Student: The target is a bacterial glyoxalase: MKKKFDKIDHIAIQVKNVKDSLNWYLKNFKCEEIYSDDTWAFLRFNNTKLALVTNIQHPPHFAILDKKINSNQKNVVKHRDNSISKYISDLDGNFIELIKYED

The starting nanobody, numbered sequentially like the target, is: QVQLVESGGGLVQAGGSLRLSCTASGRTDNIFVVAWFRQAPGKEREFLATVSWNIPYTYYMDSVKGRFTISRDKGKNTVYLQMDSLKPEDTAVYYCTAALGKYGFFDYWGQGTQVTVSS

Folding the sequences together gives this model.
């Protein structure tokens, strides 16, 4: 068997204006809008997803799929798409989201 | 359902300080972020500062950076706004608000607390 590595679910970057940035990415790259509103947008690329977020509501981060988290653990938050996640910080203060999608 | 209650407003002289509190109750387990806004008479509500509920992320509008500090005490379900070097133009009703889950809107608002800064 080949080595099994963790999967990056998405990367989130902070932008000044979600609509303007969304339009810029759609013009400059072959990607697909999954979702957008005034506070964030989600773009599909072949190998991952990119979230465009505002600093009012979201830290910059990347997300790793983690099947081991559950809603009983400290700081796990449920989202309206039925995913659950929690954030951790690395040694340098970068934010990492541990996320699980429920079926 | 989350209920938010602000406190700590009042009258203060220019150059003075106040600390506002925002206490959350109800189903607080899904709070993602808490923010402070204010609204001066005849003006739109304006964003001031935000803090993430579970991680040490904050963000400030430039107009208050260095004078205002947002913090949280998760054990007390409370977010604070420390306001220093107050100016008459800081006079407003101050509101806390919360978003549930990372995809939530700011749907939950307190009733506000009046801050009046006299010259």
């Amino acid at each position: 068997m080949k080595k099994k590595f963790d999967k990056i679910d998405h990367i989130a970057i902070q932008v000044k204006n979600v609509k303007d940035s969304l339009n810029w990415y759609l013009k400059n790259f072959k990607c697909e809008e999954i979702y957008s509103d005034d506070t964030w947008a989600f773009l599909r690329f072949n190998n991952t997803k990119l979230a465009l977020v505002t600093n009012i509501q979201h830290p910059p981060h990347f997300a790793i799929l983690d099947k081991k988290i559950n809603s009983n653990q400290k700081n796990v938050v449920k989202h309206r798409d039925n995913s659950i996640s929690k954030y951790i910080s690395d040694l340098d203060g970068n934010f990492i989201e541990l996320i699980k999608y429920e079926d | 359902q989350v209920q938010l209650v602000e406190s700590g407003g009042g009258l203060v002289q220019a150059g003075g300080s106040l600390r506002l509190s925002c206490t959350a109750s109800g189903r607080t387990d899904n709070i993602f972020v808490v923010a402070w806004f204010r609204q001066a008479p005849g003006k739109e509500r304006e964003f001031l500062a935000t803090v993430s509920w579970n991680i040490p992320y904050t963000y400030y509008m430039d107009s208050v950076k260095g004078r205002f500090t947002i913090s949280r005490d998760k054990g007390k379900n409370t977010v604070y706004l420390q306001m220093d070097s107050l100016k008459p133009e800081d006079t407003a009703v101050y509101y806390c608000t919360a978003a549930l889950g990372k995809y939530g809107f700011f749907d939950y608002w307190g009733q506000g607390t009046q801050v009046t800064v006299s010259s």

Tutor: Every structure and binding outcome here comes from computation, with nothing measured.

Student: What happens with Asn30 to Ser, Asn54 to Leu and Ile55 to Pro in the nanobody?

Tutor: Asn30 hydrogen-bonds to the backbone of target Lys78, Asn54 rests against target Asn75, and Ile55 sits on target Pro59, Tyr87 and Phe95. The mutant is predicted to bind worse, so the starting design remains the baseline. Ser30 loses the bond, Leu54 adds target Val77, and Pro55 keeps isoleucine's partners, though neighboring Pro56 leaves target Phe95. The lost bond or a stiffened CDR2 could be responsible.

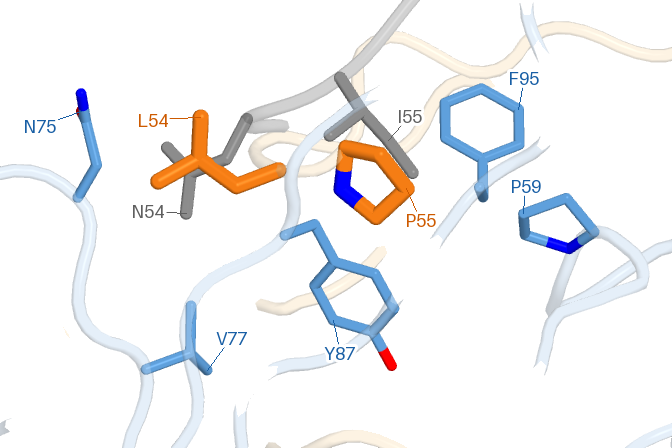
Ile55 to Pro and Asn54 to Leu, with old side chains gray, new ones orange, and target Pro59, Asn75, Val77, Tyr87 and Phe95 blue. These views use one predicted model apiece and draw its polar contacts as dashes; the description keeps to bonds found in a majority of the models.

Student: What about Asp29 to Lys, in CDR1?

Tutor: Asp29 only grazes target Val76 and Val77. Predicted binding is essentially unchanged, and the baseline stays. Lys29 hydrogen-bonds to the backbones of target Ser71, Gln73 and Val76, but such bonds from a flexible side chain at the rim may be worth little.

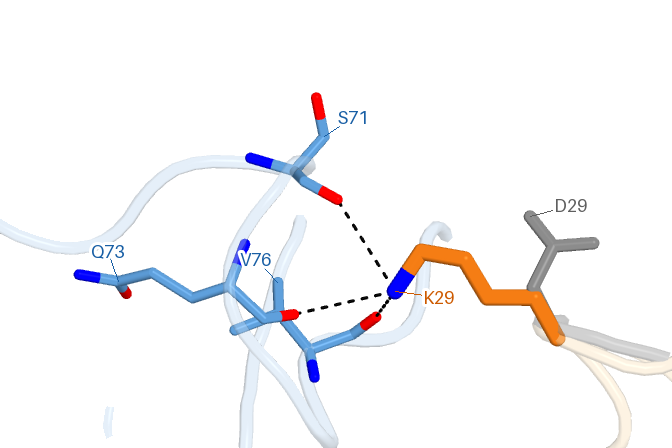
Asp29 to Lys, with target Ser71, Gln73 and Val76.

Student: And Phe32 to Tyr with Phe106 to Trp?

Tutor: Phe32 in CDR1 lies against target Tyr87, and Phe106 in CDR3 against target Ile56. This pair is predicted to bind better and becomes the baseline. Tyr32 both touches and hydrogen-bonds to target His58 and Tyr87, while Trp106 merely skims target Ile56 and Gln57. Adding a hydroxyl while keeping the ring plausibly suits these polar aromatic neighbors, though neither mutation is tested alone.

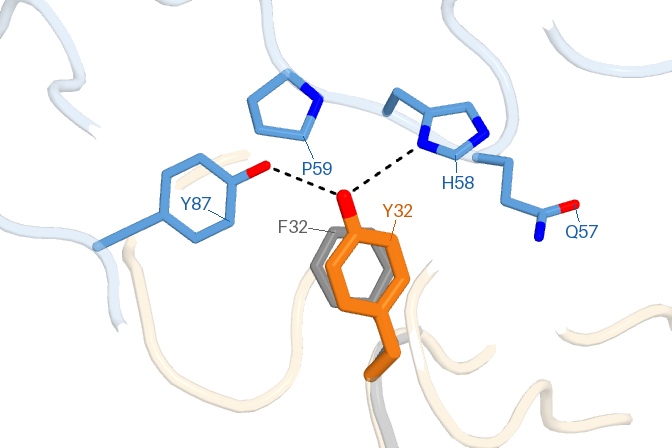
Phe32 to Tyr, beside target Gln57, His58, Pro59 and Tyr87.

Student: How do Asn54 to Gly, Tyr103 to Trp and Phe105 to Pro fare?

Tutor: Asn54 touches target Asn75. In CDR3, Tyr103 lies among target Tyr35, Trp40, His79, Arg80 and Asp81, hydrogen-bonding to the last, and Phe105 brushes target Asp37 and Arg80. Predicted binding is weaker. Gly54 loses its contact and Pro105 stays marginal. Trp103 keeps target Trp40 and the Asp81 bond and gains His58, but leaves Tyr35, His79 and Arg80, suggesting that the larger ring seats differently.

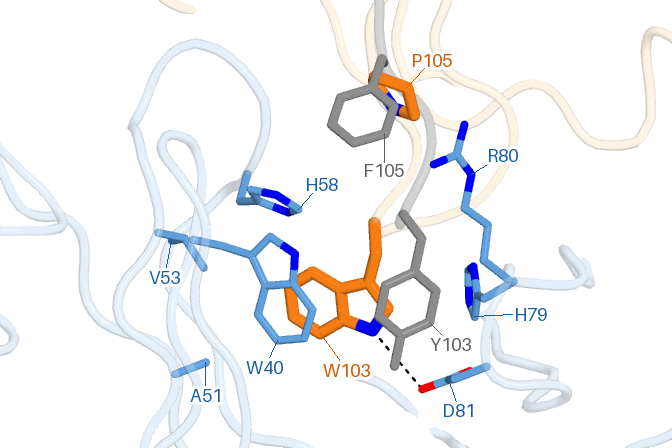
Tyr103 to Trp and Phe105 to Pro, with target residues including Trp40, His58, Arg80 and Asp81.

Student: What does Phe105 to Lys do by itself?

Tutor: Phe105 has only that light contact with target Asp37 and Arg80. The mutation is computed to be favorable and joins the baseline. Lys105 hardly reaches target Asp37 and Asp38, so direct contacts don't explain the gain. A positive charge may suit this acidic edge better than a hydrophobic ring does.

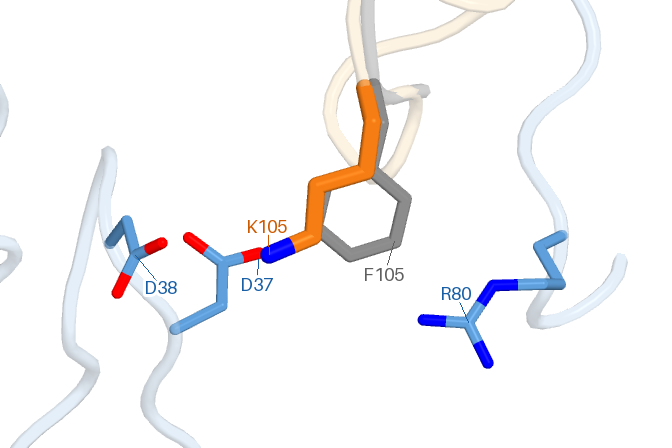
Phe105 to Lys, near target Asp37, Asp38 and Arg80.

Student: What about Ile55 to Phe?

Tutor: Ile55 occupies the hydrophobic patch of target Pro59, Tyr87 and Phe95. By the model, this mutant is less likely to bind. Phe55 meets the same residues, but binder Tyr32 loses its bond to target His58 and its contact with Gln57, and binder Tyr57 leaves target Pro60. The extra bulk may nudge its neighbors out of place.

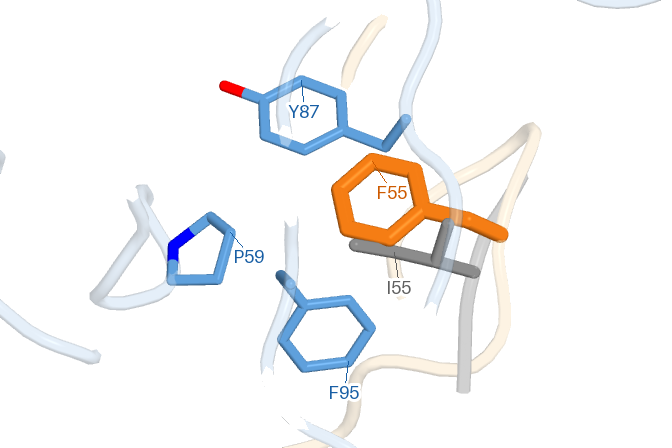
Ile55 to Phe, against target Pro59, Tyr87 and Phe95.

Student: Suppose the mutations are Tyr32 to Trp, Ser52 to Thr and Tyr57 to Gly.

Tutor: Tyr32 bonds to target His58 and Tyr87, and Ser52 grazes target Pro59. Tyr57, in CDR2, hydrogen-bonds to target Gln14 and the Asn55 backbone while covering His58, Pro59, Pro60 and Phe95. Predicted binding is far weaker. The model cannot place the nanobody reliably, so there are no new contacts to interpret. Removing the well-connected Tyr57 ring is a likely cause, though crowding by Trp32 could contribute.

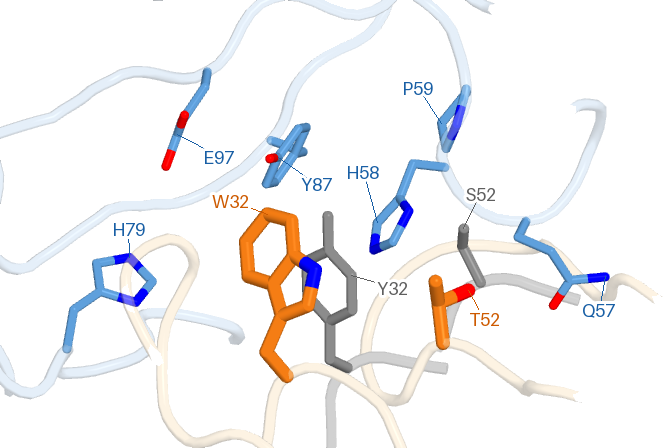
Tyr32 to Trp and Ser52 to Thr, with target residues including His58, Pro59 and Tyr87.

Student: What comes of Ile31 to Asn, Gly101 to Asp and Lys105 to Arg?

Tutor: All start with glancing contacts: Ile31 with target Val77, Gly101 with target Val77 through His79, and Lys105 with target Asp37 and Asp38. The mutant is inferior by the score. Asn31 stays peripheral, while Asp101 forms a salt bridge with target Arg80, and Arg105 with target Asp37. However, binder Asn30 loses its bond to target Lys78, and binder Tyr32 its packing against target Gln57 and Tyr87. The new charge pairs apparently don't repay that disturbance.

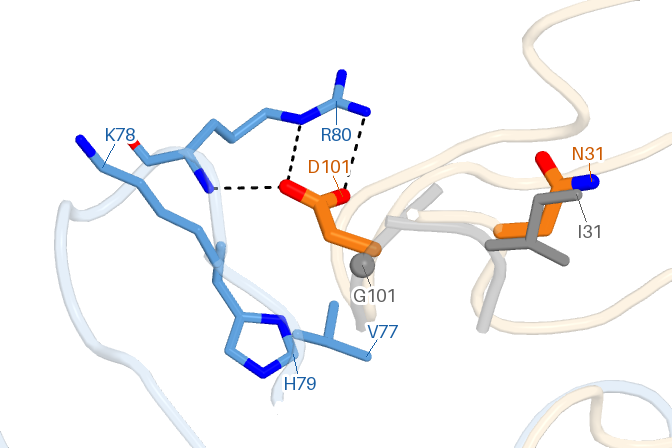
Gly101 to Asp and Ile31 to Asn, alongside target Val77, Lys78, His79 and Arg80.

Student: And Asn30 to Ile, Tyr103 to His and Lys105 to Tyr?

Tutor: Asn30 bonds to the backbone of target Lys78, Tyr103 spans the site from target Tyr35 and Trp40 to Asp81, and Lys105 lies near target Asp37 and Asp38. This combination is predicted to bind much worse. Ile30 loses the bond, and His103 keeps only target Arg80. Tyr105 also touches that arginine, and its backbone bonds to target Gln57 in place of binder Gly104. Underfilling the Tyr103 site probably matters, but its share is uncertain.

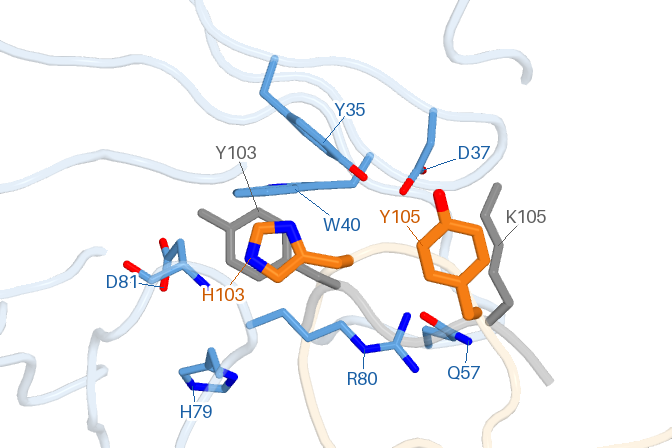
Tyr103 to His and Lys105 to Tyr, with target residues including Tyr35, Trp40, Gln57 and Arg80.

Student: How about Asp29 to Glu, Leu100 to Gly and Lys102 to Arg?

Tutor: Asp29 skims target Val76 and Val77, and Leu100 has no consistent partner. Lys102, in CDR3, lies against target Trp40 and His79 and forms a salt bridge with Glu97. Predicted binding is stronger, and all three enter the baseline. Glu29 and Gly100 make only faint contacts. Arg102 keeps lysine's partners and adds a salt bridge to target Asp81, a hydrogen bond to Ser83 and a backbone bond to His58. The backbone of binder Gly104 now bonds to target Asp37, while binder Asn30 releases target Lys78. Arginine's broad charged group may help by reaching several partners at once, though Gly100 could also let the loop settle.

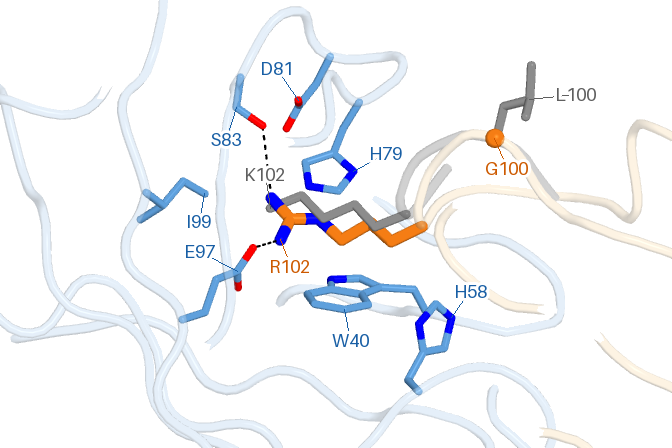
Lys102 to Arg and Leu100 to Gly, with target residues including Trp40, His79, Asp81, Ser83 and Glu97.

Student: What happens with Val33 to Gln and Ile55 to Val?

Tutor: Val33 touches target Gln57, and Ile55 target Pro59, Tyr87 and Phe95. The pair is computed to be unfavorable. Gln33 keeps its partner, but the shorter Val55 no longer reaches target Pro59. Poorer filling of that patch may be the cost, even though binder Lys105 gains a salt bridge to target Asp38.

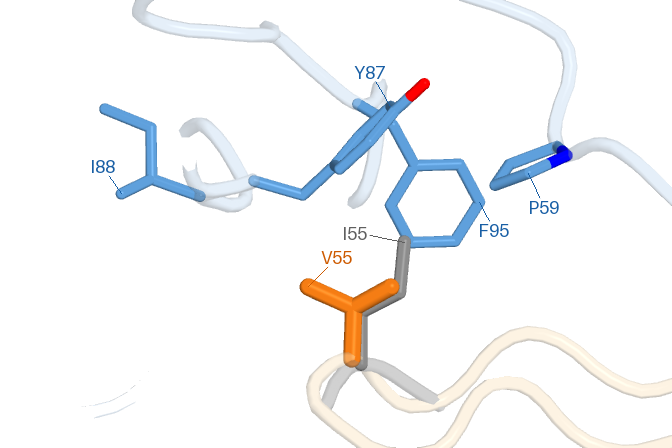
Ile55 to Val, with target Pro59, Tyr87, Ile88 and Phe95.

Student: And Gly104 to Ser alone?

Tutor: Gly104, in CDR3, hydrogen-bonds through its backbone to target Asp37. The model finds this mutant far less likely to bind. The Ser104 backbone bonds to target Gln57 instead, and binder Tyr32 loses its packing against target Tyr87, although binder Arg102 and Tyr103 gain contacts. The loop probably needs glycine's small size or unusual backbone freedom here.

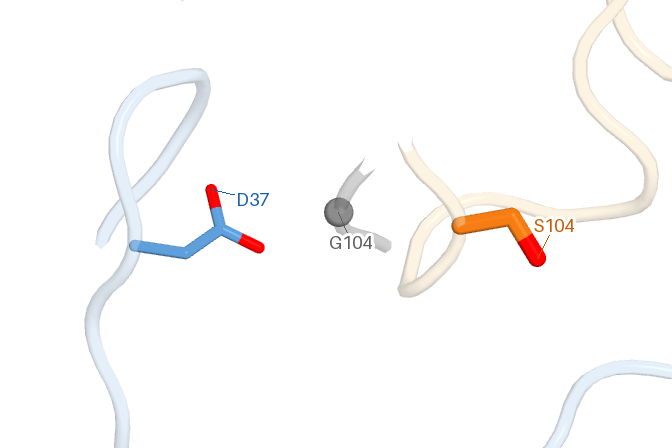
Gly104 to Ser, beside target Asp37.

Student: What if Gly104 to Ser comes with Arg102 to Lys?

Tutor: Gly104 bonds to target Asp37, and Arg102 links target Asp81, Ser83 and Glu97. Predicted binding is again much weaker than the baseline's. Lys102 keeps the bridge to target Glu97 but loses Asp81 and Ser83, and Ser104 only brushes target Gln57 and Arg80. Since serine alone brings a large drop, this says little about lysine's own cost.

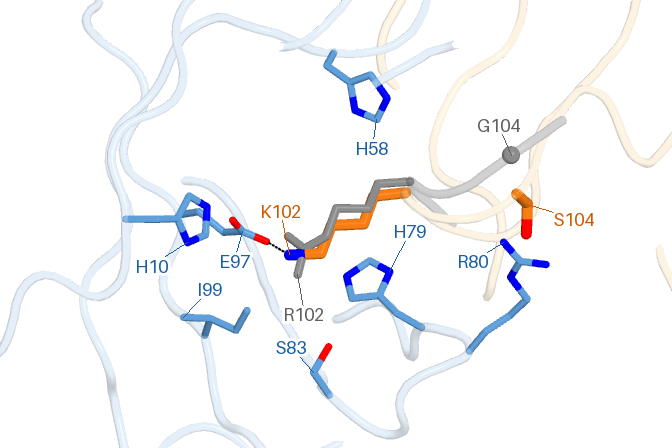
Arg102 to Lys and Gly104 to Ser, with target residues including His79, Arg80, Ser83 and Glu97.

Student: How do Asn30 to Phe, Tyr57 to Leu and Gly104 to His fare?

Tutor: Asn30 now just grazes target Val77. Tyr57 bonds to target Gln14 and Asn55 and covers His58, Pro59, Pro60 and Phe95, while Gly104 bonds to target Asp37. By the score, the mutant is far inferior. Phe30 meets target Lys78, Leu57 retains only target Pro59, and His104 trades the bond for contact with target Arg80. Losing either the tyrosine's network or the glycine could account for much of this.

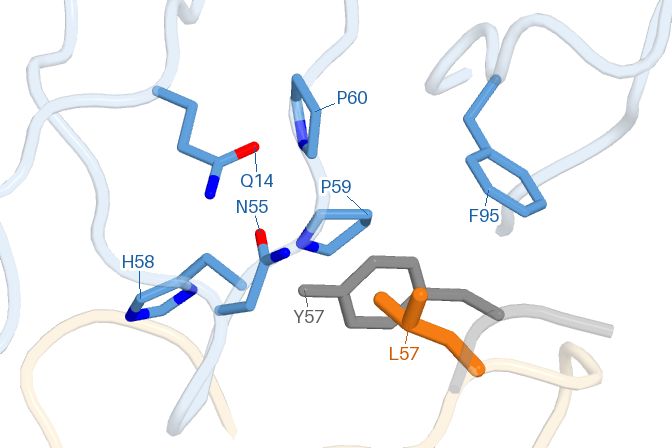
Tyr57 to Leu, among target Gln14, Asn55, His58, Pro59, Pro60 and Phe95.

Student: What about Tyr32 to Val?

Tutor: Tyr32 nestles among target His58, His79 and Tyr87, hydrogen-bonding to His58 and Tyr87. The mutant is predicted to bind far worse. Val32 loses all of these and touches only target Val77. With no other mutation involved, this is good evidence that the site favors tyrosine's reach and polar tip.

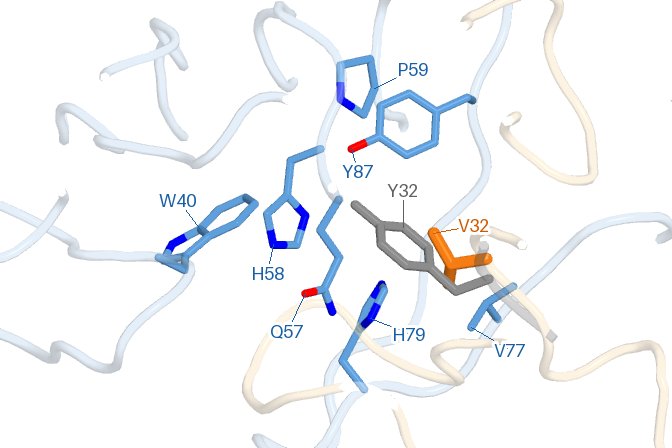
Tyr32 to Val, with target residues including His58, Val77, His79 and Tyr87.

Student: And Tyr103 to Glu?

Tutor: Tyr103 leans on target Tyr35, Trp40, Arg80 and Asp81, with hydrogen bonds to the latter two. Predicted binding weakens. Glu103 touches target His79 and Arg80 and bonds to the backbones of Arg80 and Asp81, but abandons Tyr35 and Trp40. It also brings a negative charge close to target Asp81, so repulsion may compound the lost aromatic packing.

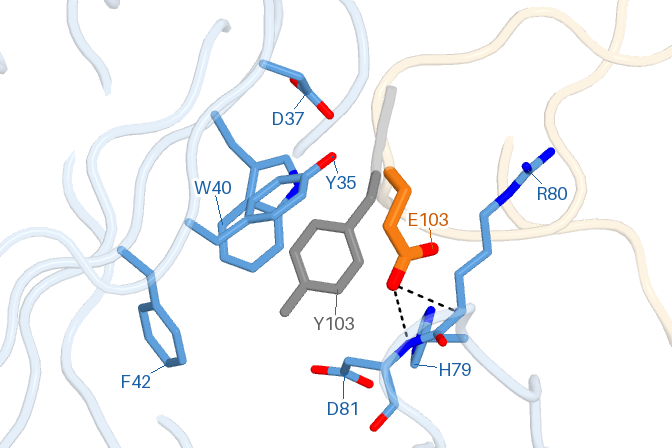
Tyr103 to Glu, with target residues including Tyr35, Trp40, Arg80 and Asp81.

Student: What does Asn54 to Leu do on its own?

Tutor: Asn54 sits against target Asn75. The mutation is computed to be unfavorable. Leu54 keeps that contact and adds target Val77 and Tyr87, so the contacts don't explain the result. Asparagine may better support the shape of the CDR2 turn.

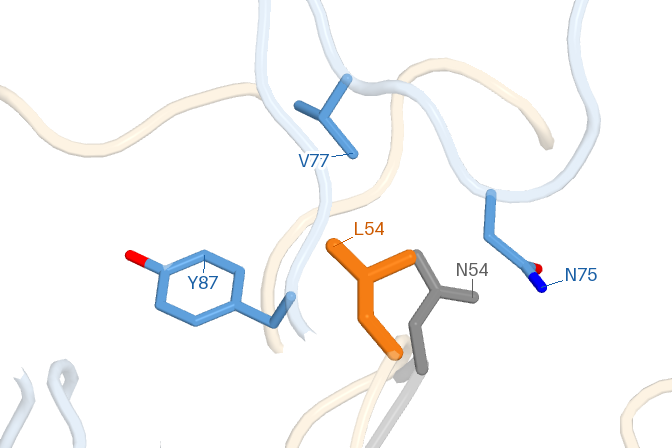
Asn54 to Leu, near target Asn75, Val77 and Tyr87.

Student: What about Asn54 to Glu, Ile55 to Arg and Gly100 to Ala?

Tutor: Asn54 touches target Asn75, Ile55 covers target Pro59, Tyr87 and Phe95, and Gly100 skims target Lys78. This mutant is much less likely to bind, by the model, which finds no dependable placement for it. Putting a charged arginine on the hydrophobic patch is a plausible cause, but the mutations can't be separated.

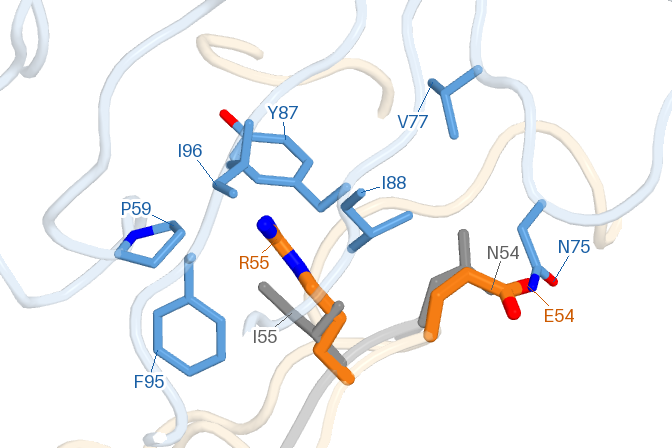
Ile55 to Arg and Asn54 to Glu, laid onto the baseline's pose, with target residues including Pro59, Asn75, Tyr87 and Phe95.

Student: And Thr50 to Val with Tyr103 to Ile?

Tutor: Thr50, in CDR2, touches target Ile56 and hydrogen-bonds to its backbone. Tyr103 contacts target Tyr35 and Trp40 and bonds to Arg80 and Asp81. Predicted binding is far weaker. Val50 still touches target Ile56 but has no hydroxyl for the bond, and Ile103 loses target Trp40 and the hydrogen bonds. Hydrophobic contact alone seems insufficient at one or both positions.

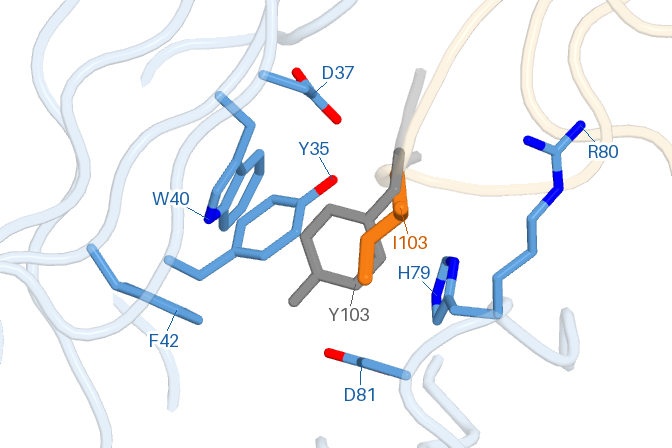
Tyr103 to Ile, with target residues including Tyr35, Trp40, Arg80 and Asp81.

Student: Which design is best overall?

Tutor: It is the baseline carrying Asp29 to Glu, Phe32 to Tyr, Leu100 to Gly, Lys102 to Arg, Phe105 to Lys and Phe106 to Trp. It is predicted to bind far better than the start, with a confidently modelled interface. Its sequence is: QVQLVESGGGLVQAGGSLRLSCTASGRTENIYVVAWFRQAPGKEREFLATVSWNIPYTYYMDSVKGRFTISRDKGKNTVYLQMDSLKPEDTAVYYCTAAGGRYGKWDYWGQGTQVTVSS

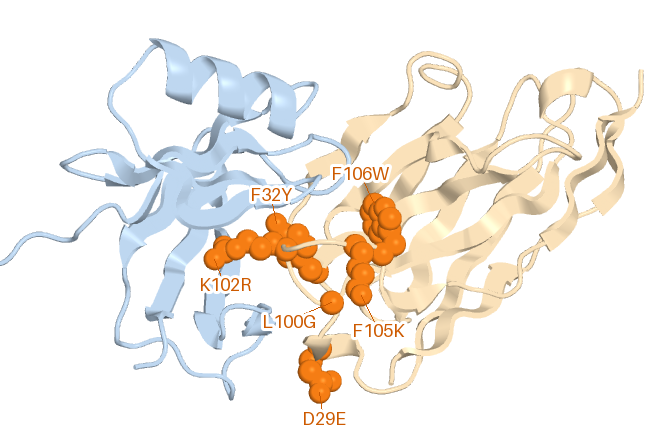
The whole final complex, with the target pale blue, the binder pale orange, and side chains that differ from the start as orange spheres.

Student: So what does this target want from a binder?

Tutor: The predictions favor tyrosines that both pack and hydrogen-bond: binder Tyr32 at target His58 and Tyr87, binder Tyr57 at target Gln14 and the loop around Pro59, and binder Tyr103 between target Tyr35, Trp40 and Asp81. In CDR2, they favor a medium-sized hydrophobic Ile55 on target Pro59, Tyr87 and Phe95, with binder Asn54 beside it and probably the hydroxyl of binder Thr50 at target Ile56. In CDR3, they favor glycine at 104, lysine at 105 near target Asp37 and Asp38, and arginine at 102 between target Asp81 and Glu97, though the evidence for arginine comes only from combined mutations.

They argue against adding a side chain at binder position 104, replacing those tyrosines, changing the size or charge at 55, or placing an acid at 103. Extra contacts elsewhere tend not to improve predicted binding when they unsettle these central ones.